Student: The target is the cytoskeleton protein RodZ-like C-terminal domain-containing protein from Meiothermus: MLRFEGTSWLRVTDGRTGRTLFEGTVGPGTQQSYPLPVNVRVGNAGAVRAILNGRDLGIMGSPGQVVNRRFE

The starting minibinder is: GKPYRFHPAGPGILLLEGEVNGKDFFAAVMEQGTLSIEVNEDEKTFDNLPEDVVEKVKEIIEEVKKAENIEEVKEELAKKLYEILADFIEKALQ

In silico complex, binder last:
Amino acid sequence: MLRFEGTSWLRVTDGRTGRTLFEGTVGPGTQQSYPLPVNVRVGNAGAVRAILNGRDLGIMGSPGQVVNRRFE
Amino acid sequence: GKPYRFHPAGPGILLLEGEVNGKDFFAAVMEQGTLSIEVNEDEKTFDNLPEDVVEKVKEIIEEVKKAENIEEVKEELAKKLYEILADFIEKALQ
Repeated sequence: MLRFEGTSWLRVTDGRTGRTLFEGTVGPGTQQSYPLPVNVRVGNAGAVRAILNGRDLGIMGSPGQVVNRRFE
Repeated sequence: GKPYRFHPAGPGILLLEGEVNGKDFFAAVMEQGTLSIEVNEDEKTFDNLPEDVVEKVKEIIEEVKKAENIEEVKEELAKKLYEILADFIEKALQ
């Protein structure tokens, strides 16, 4: 699950097929969940929190940082 | 190669993606003067961008805010942003 604490661009791809599941700019207060595995790319990593199987992994990176991360 | 694509990526943040030398790149620039570039899962950060670069980025951010239909101008803005960032993108490929 991704929790948006600020605005960030997001691209989510299926970790098995590479198919794009979502792409767009997402605002604060939004939560999104995807079946694993996925690759998640964000353009403002400081605005996005990752929760994996109920465990809070924290903010994905620094403000304005491009981060690409696989969850599985 | 694929065309450059521009995305508003957050408050004061622009994202440019494209392909150079067969490699995909993703470049996020902040109006505060920081640039984050990812190429083939390698990430580089450039701090303290020159003032003229920052001013041009701020101009593009203002164009985005003024646009009634961002899709009509995205291609032009992507080209402008690439011209501003080209030297940094080239350095990130090295």

Tutor: All structures and outcomes here are computed, so the verdicts reflect predictions rather than measured affinities.

Student: The first candidate is G10S. Binder G10, in strand 1, grazes target T7 and N44. What happens?

Tutor: It is predicted to be deleterious, and the model finds no reliable placement for the binder. Perhaps this spot needs glycine's small size or backbone freedom.

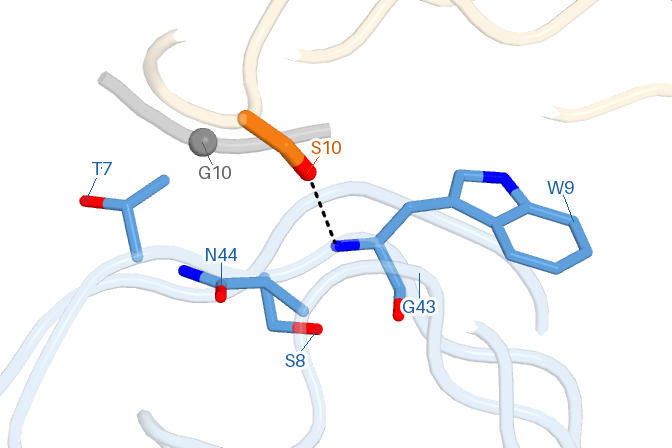
G10S beside target T7, W9 and N44, with the old side chain gray, the new one orange and target residues blue. The close-ups each come from a single predicted structure, whose polar contacts are dashed; the text follows the consensus of the predictions, so the two can differ.

Student: What about R5H, A9P and E43R? Binder R5 forms a salt bridge with target E23 near the like-charged R11. A9 shares a backbone hydrogen bond with target W9 and rests on G43, while E43 hydrogen-bonds to target Q65.

Tutor: This candidate is far less likely to bind, by the model, and its pose is uncertain. Proline lacks a backbone NH and could disrupt strand pairing, though any of the swaps may contribute.

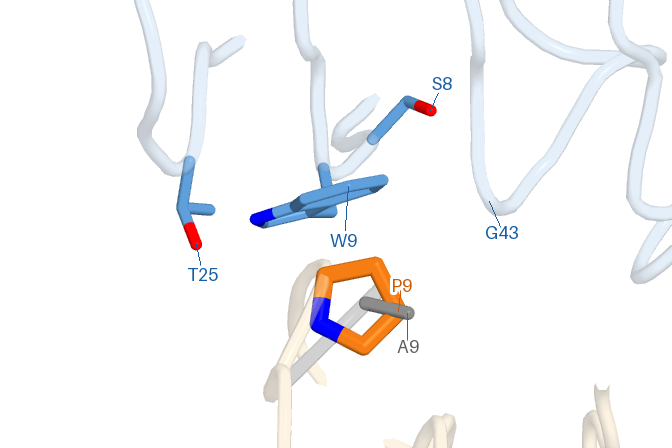
A9P near target W9, T25 and G43.

Student: And F26Y? Binder F26, in strand 3, lies against target R41.

Tutor: It outperforms in silico and becomes the parent sequence. The ring still meets R41, and Y26 now hydrogen-bonds to target R11 and R41. The added hydroxyl probably suits these arginines, which are good hydrogen-bond donors.

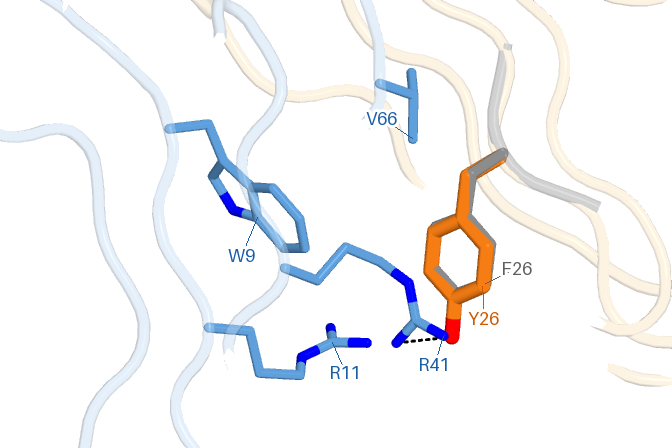
F26Y among target W9, R11, R41 and V66.

Student: N69D changes a binder loop residue with no lasting target contact. Does it matter?

Tutor: The swap is predicted to be neutral, so the parent stays. D69 makes no lasting contact either.

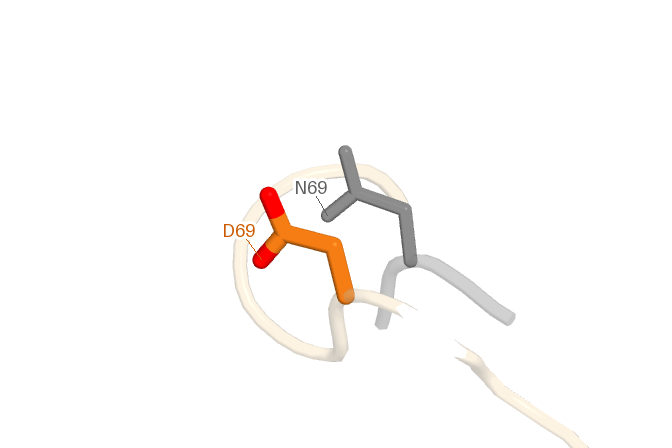
N69D, with no target residue close enough to draw.

Student: How about A9Y, E17L, Y26W and E43Q? Binder A9 pairs with target W9, E17 forms a salt bridge with R11, Y26 bonds to both arginines, and E43 touches Q65.

Tutor: The set is predicted to be severely damaging. No dependable pose emerges. Crowding at position 9 and loss of the charge pair and hydroxyl are all plausible causes.

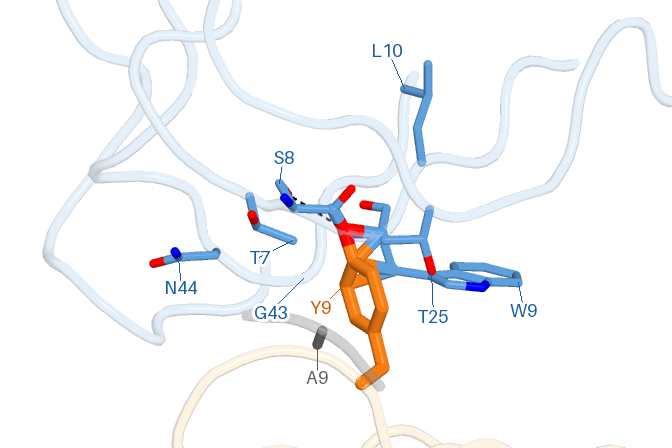
A9Y near target S8, W9, G43 and N44.

Student: What of A9G, E17W and E43H, replacing the binder's contacts with target W9 and G43, R11, and Q65, respectively?

Tutor: This candidate underperforms badly in silico, without a settled pose. Glycine may loosen the strand, and tryptophan cannot form a salt bridge, but their effects are inseparable here.

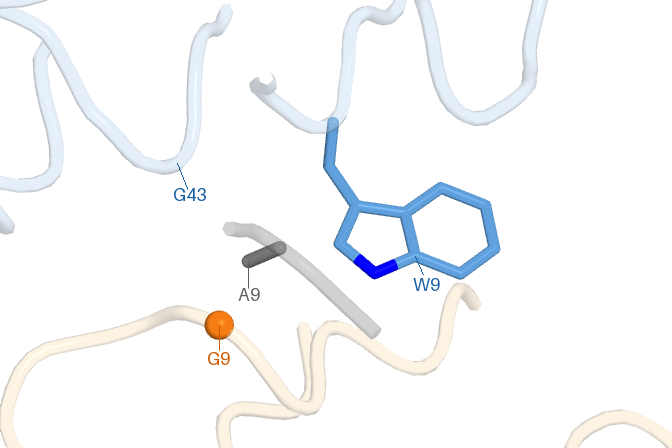
A9G beside target W9 and G43.

Student: Next is R5M alone. Binder R5 sits near target R11 and pairs with E23.

Tutor: It is predicted to be tolerated, with no gain, and the parent is unchanged. M5 has no steady contact, while binder Y26 reaches target W9. Losing attraction to E23 may be offset by relieving repulsion from R11.

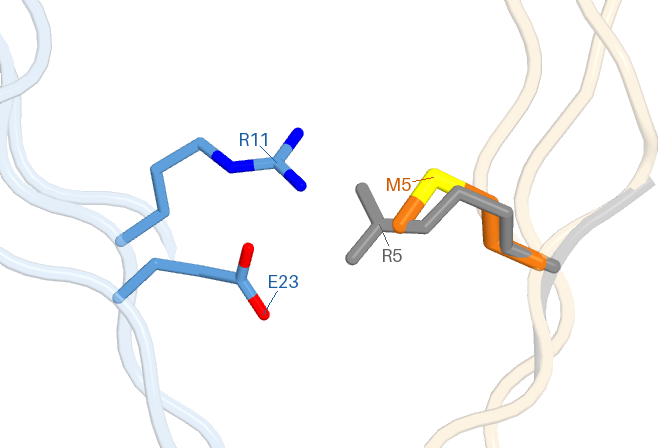
R5M near target R11 and E23.

Student: And P8V, N21E, S36N and V73I? Binder P8 hydrogen-bonds through its backbone to target T25. S36 touches Q65 and bonds to the V66 backbone. N21 and V73 have no regular target partners.

Tutor: Together they are predicted to be beneficial, and all carry forward. V8 keeps the T25 bond, N36 bonds to the target's G64 backbone while touching Q65, and E21 and I73 remain uninvolved. Binder H7 gains a hydrogen bond to target W9, P11 meets T7, and Y26 meets V66. The fit may be closer overall, but no single swap earns the credit.

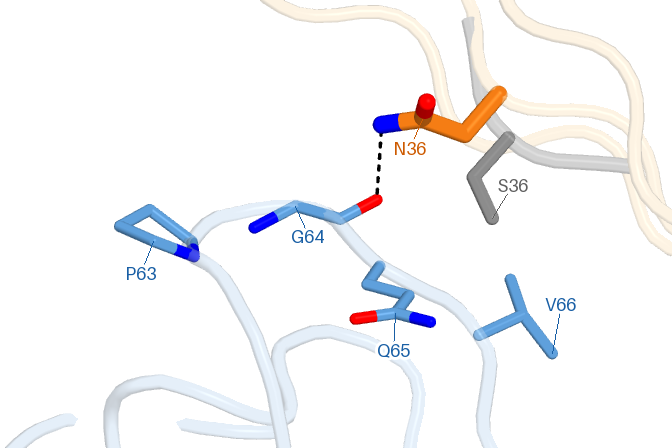
S36N beside target P63, G64, Q65 and V66.

Student: What about K2P, E41D and E43N? Binder loop residues K2 and E41 lack steady contacts, while E43 hydrogen-bonds to target Q65.

Tutor: By the model, this candidate is more likely to bind, making it the new parent. P2 has no stable partner, D41 brushes target N68, and N43 brushes V66. These faint contacts do not explain the gain.

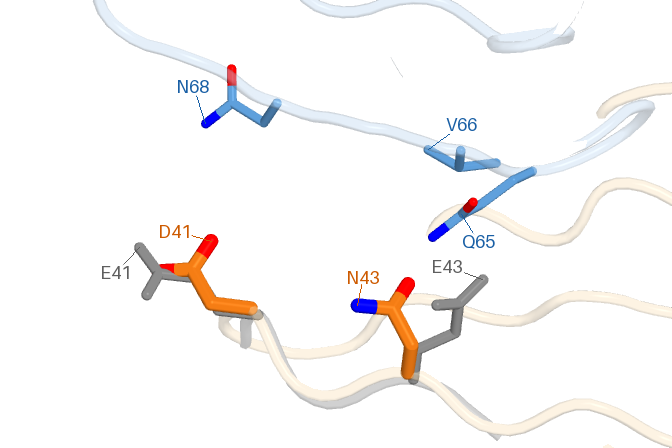
E43N and E41D near target Q65, V66 and N68.

Student: Now A9T. Binder A9 has its backbone bond to target W9 and sits against G43.

Tutor: The swap is predicted to be advantageous and joins the parent. T9 bonds to the W9 backbone, nestles against W9 and G43, and uses its own backbone to bond to target N44. Binder H7 loses its W9 hydrogen bond, and I13 leaves N44. Threonine is compact, polar and comfortable in strands, which likely suits this site.

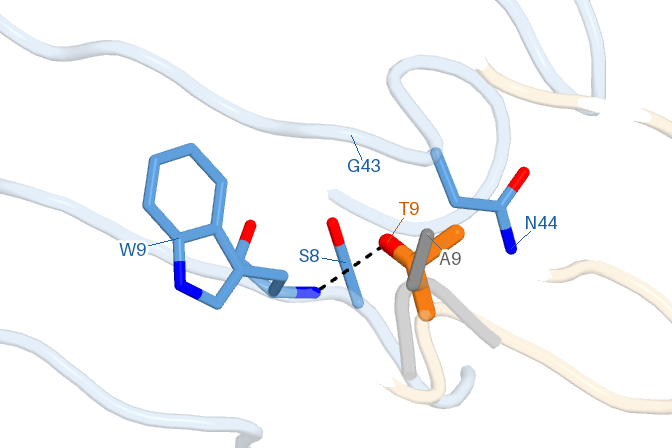
A9T among target S8, W9, G43 and N44.

Student: How does M30N fare? Binder M30, in strand 3, covers target P63 and G64.

Tutor: It is predicted to be strongly deleterious. N30 keeps no steady contact, presumably because a shorter, polar side chain cannot replace methionine's nonpolar surface against that loop.

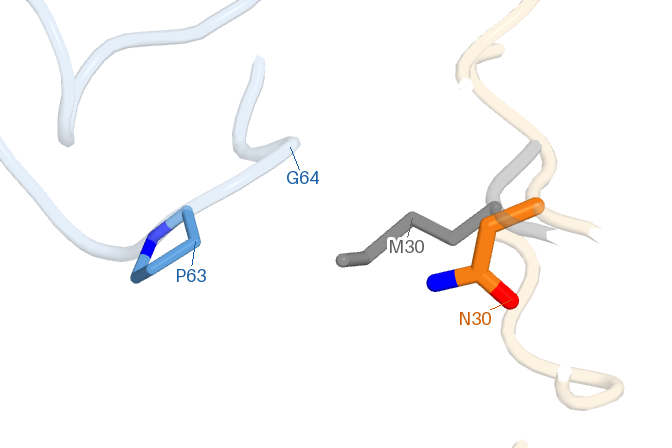
M30N beside target P63 and G64.

Student: And E17D, M30Y and E38Y? Binder E17 pairs with target R11, M30 covers P63 and G64, and E38 forms a salt bridge with R41 while touching V66.

Tutor: Binding is much less likely, by the model, which cannot place this candidate with confidence. Aspartate may fall short of R11, Y30 may crowd the loop, and Y38 gives up a charge pair.

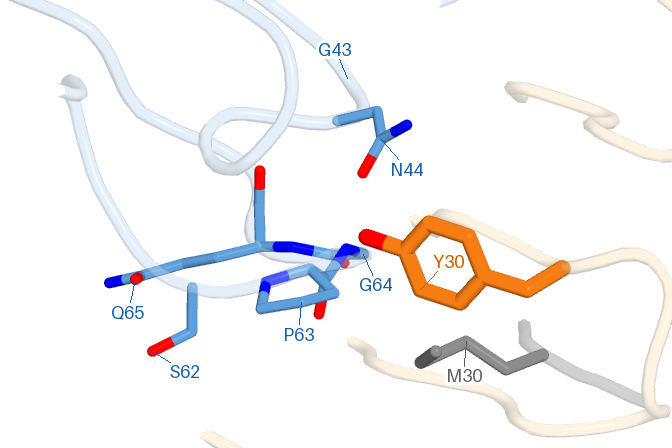
M30Y laid onto the earlier design's pose, near target N44, P63, G64 and Q65.

Student: What about E38D, shortening the binder residue that meets target R41 and V66?

Tutor: The prediction is neutral, and the parent keeps E38. D38 still touches V66 but loses the salt bridge. Binder D41 pairs with target R41 instead, which may compensate, and T9 gains a bond to the target's G43 backbone.

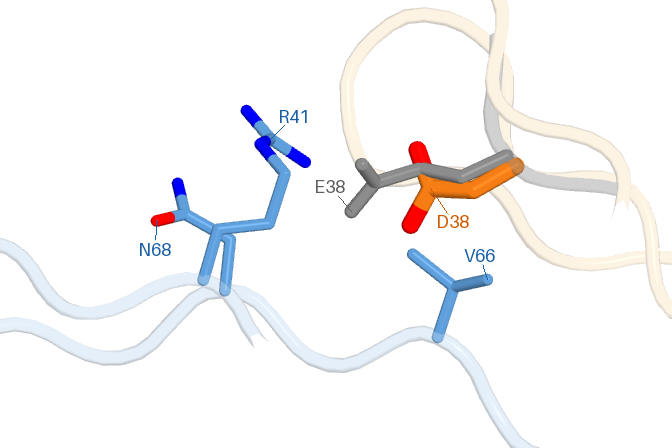
E38D near target R41, V66 and N68.

Student: Then T9A, I13L, Y26F and M30N? Binder T9 engages target W9, G43 and N44, and I13 touches G64. Y26 bonds to R11 and lies against W9, R41 and V66, while M30 covers P63 and G64.

Tutor: The combination underperforms in silico. A9 keeps a backbone bond to W9 but lacks the N44 bond, F26 loses the R11 bond, and N30 loses the loop. L13 touches target N44 and G64, binder H7 regains its W9 bond, and P11 meets T7. These gains might explain why the drop is smaller than for M30N alone.

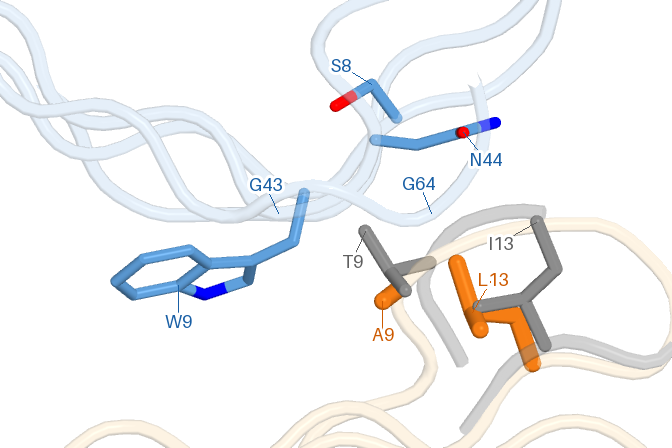
T9A and I13L near target W9, G43, N44 and G64.

Student: What about R5V, I13V and N36H? Binder R5 lies near target R11, I13 touches G64, and N36 bonds to the G64 backbone and touches Q65.

Tutor: A large loss is predicted, with no trustworthy pose. Since R5M is tolerated, I suspect weaker contact with the G64 loop, though the swaps are not separated.

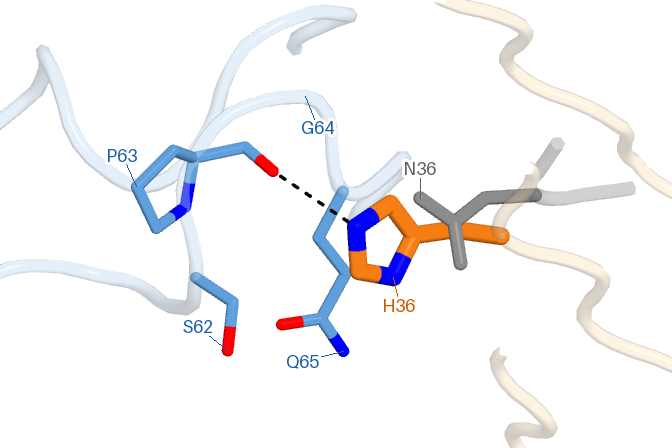
N36H beside target P63, G64 and Q65.

Student: And H7L? Binder H7, in strand 1, leans on target W9.

Tutor: It is predicted to be highly damaging, leaving the binder's position unresolved. Leucine probably cannot imitate a flat ring that can also hydrogen-bond to tryptophan.

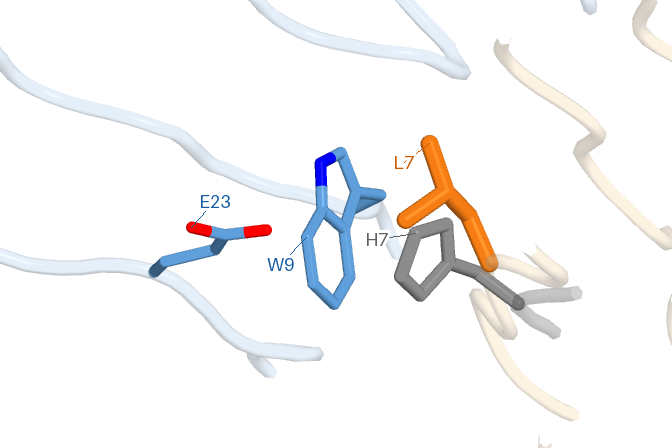
H7L near target W9 and E23.

Student: Which design comes out best overall?

Tutor: The parent established by A9T, which far outperforms the start in silico and has a confidently predicted interface: GPPYRFHVTGPGILLLEGEVEGKDFYAAVMEQGTLNIEVNDDNKTFDNLPEDVVEKVKEIIEEVKKAENIEEIKEELAKKLYEILADFIEKALQ

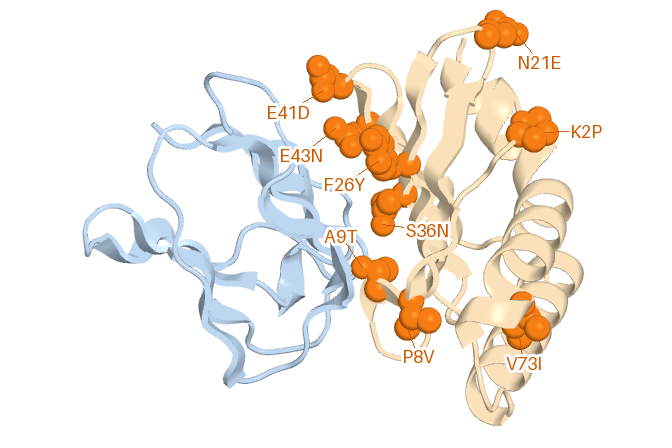
The final complex, with the target pale blue, the binder pale orange and side chains that differ from the start as orange spheres.

Student: So what does this target want from a binder?

Tutor: The predictions favor a first strand that hydrogen-bonds to target T25, W9 and N44, with compact threonine at binder position 9 and glycine at 10. Target W9 is best met by histidine at 7, with L15 alongside.

For target R11 and R41, they favor tyrosine at binder position 26 and nearby acids, E17 and E38, although E17 is never changed alone and aspartate is tolerated at 38. The target's P63 and G64 loop suits flexible, nonpolar methionine at 30, with I13 and N36 beside it.

They argue against serine at 10, leucine at 7 and asparagine at 30. Proline, glycine or tyrosine at 9 also look risky, though that evidence comes only from combined swaps.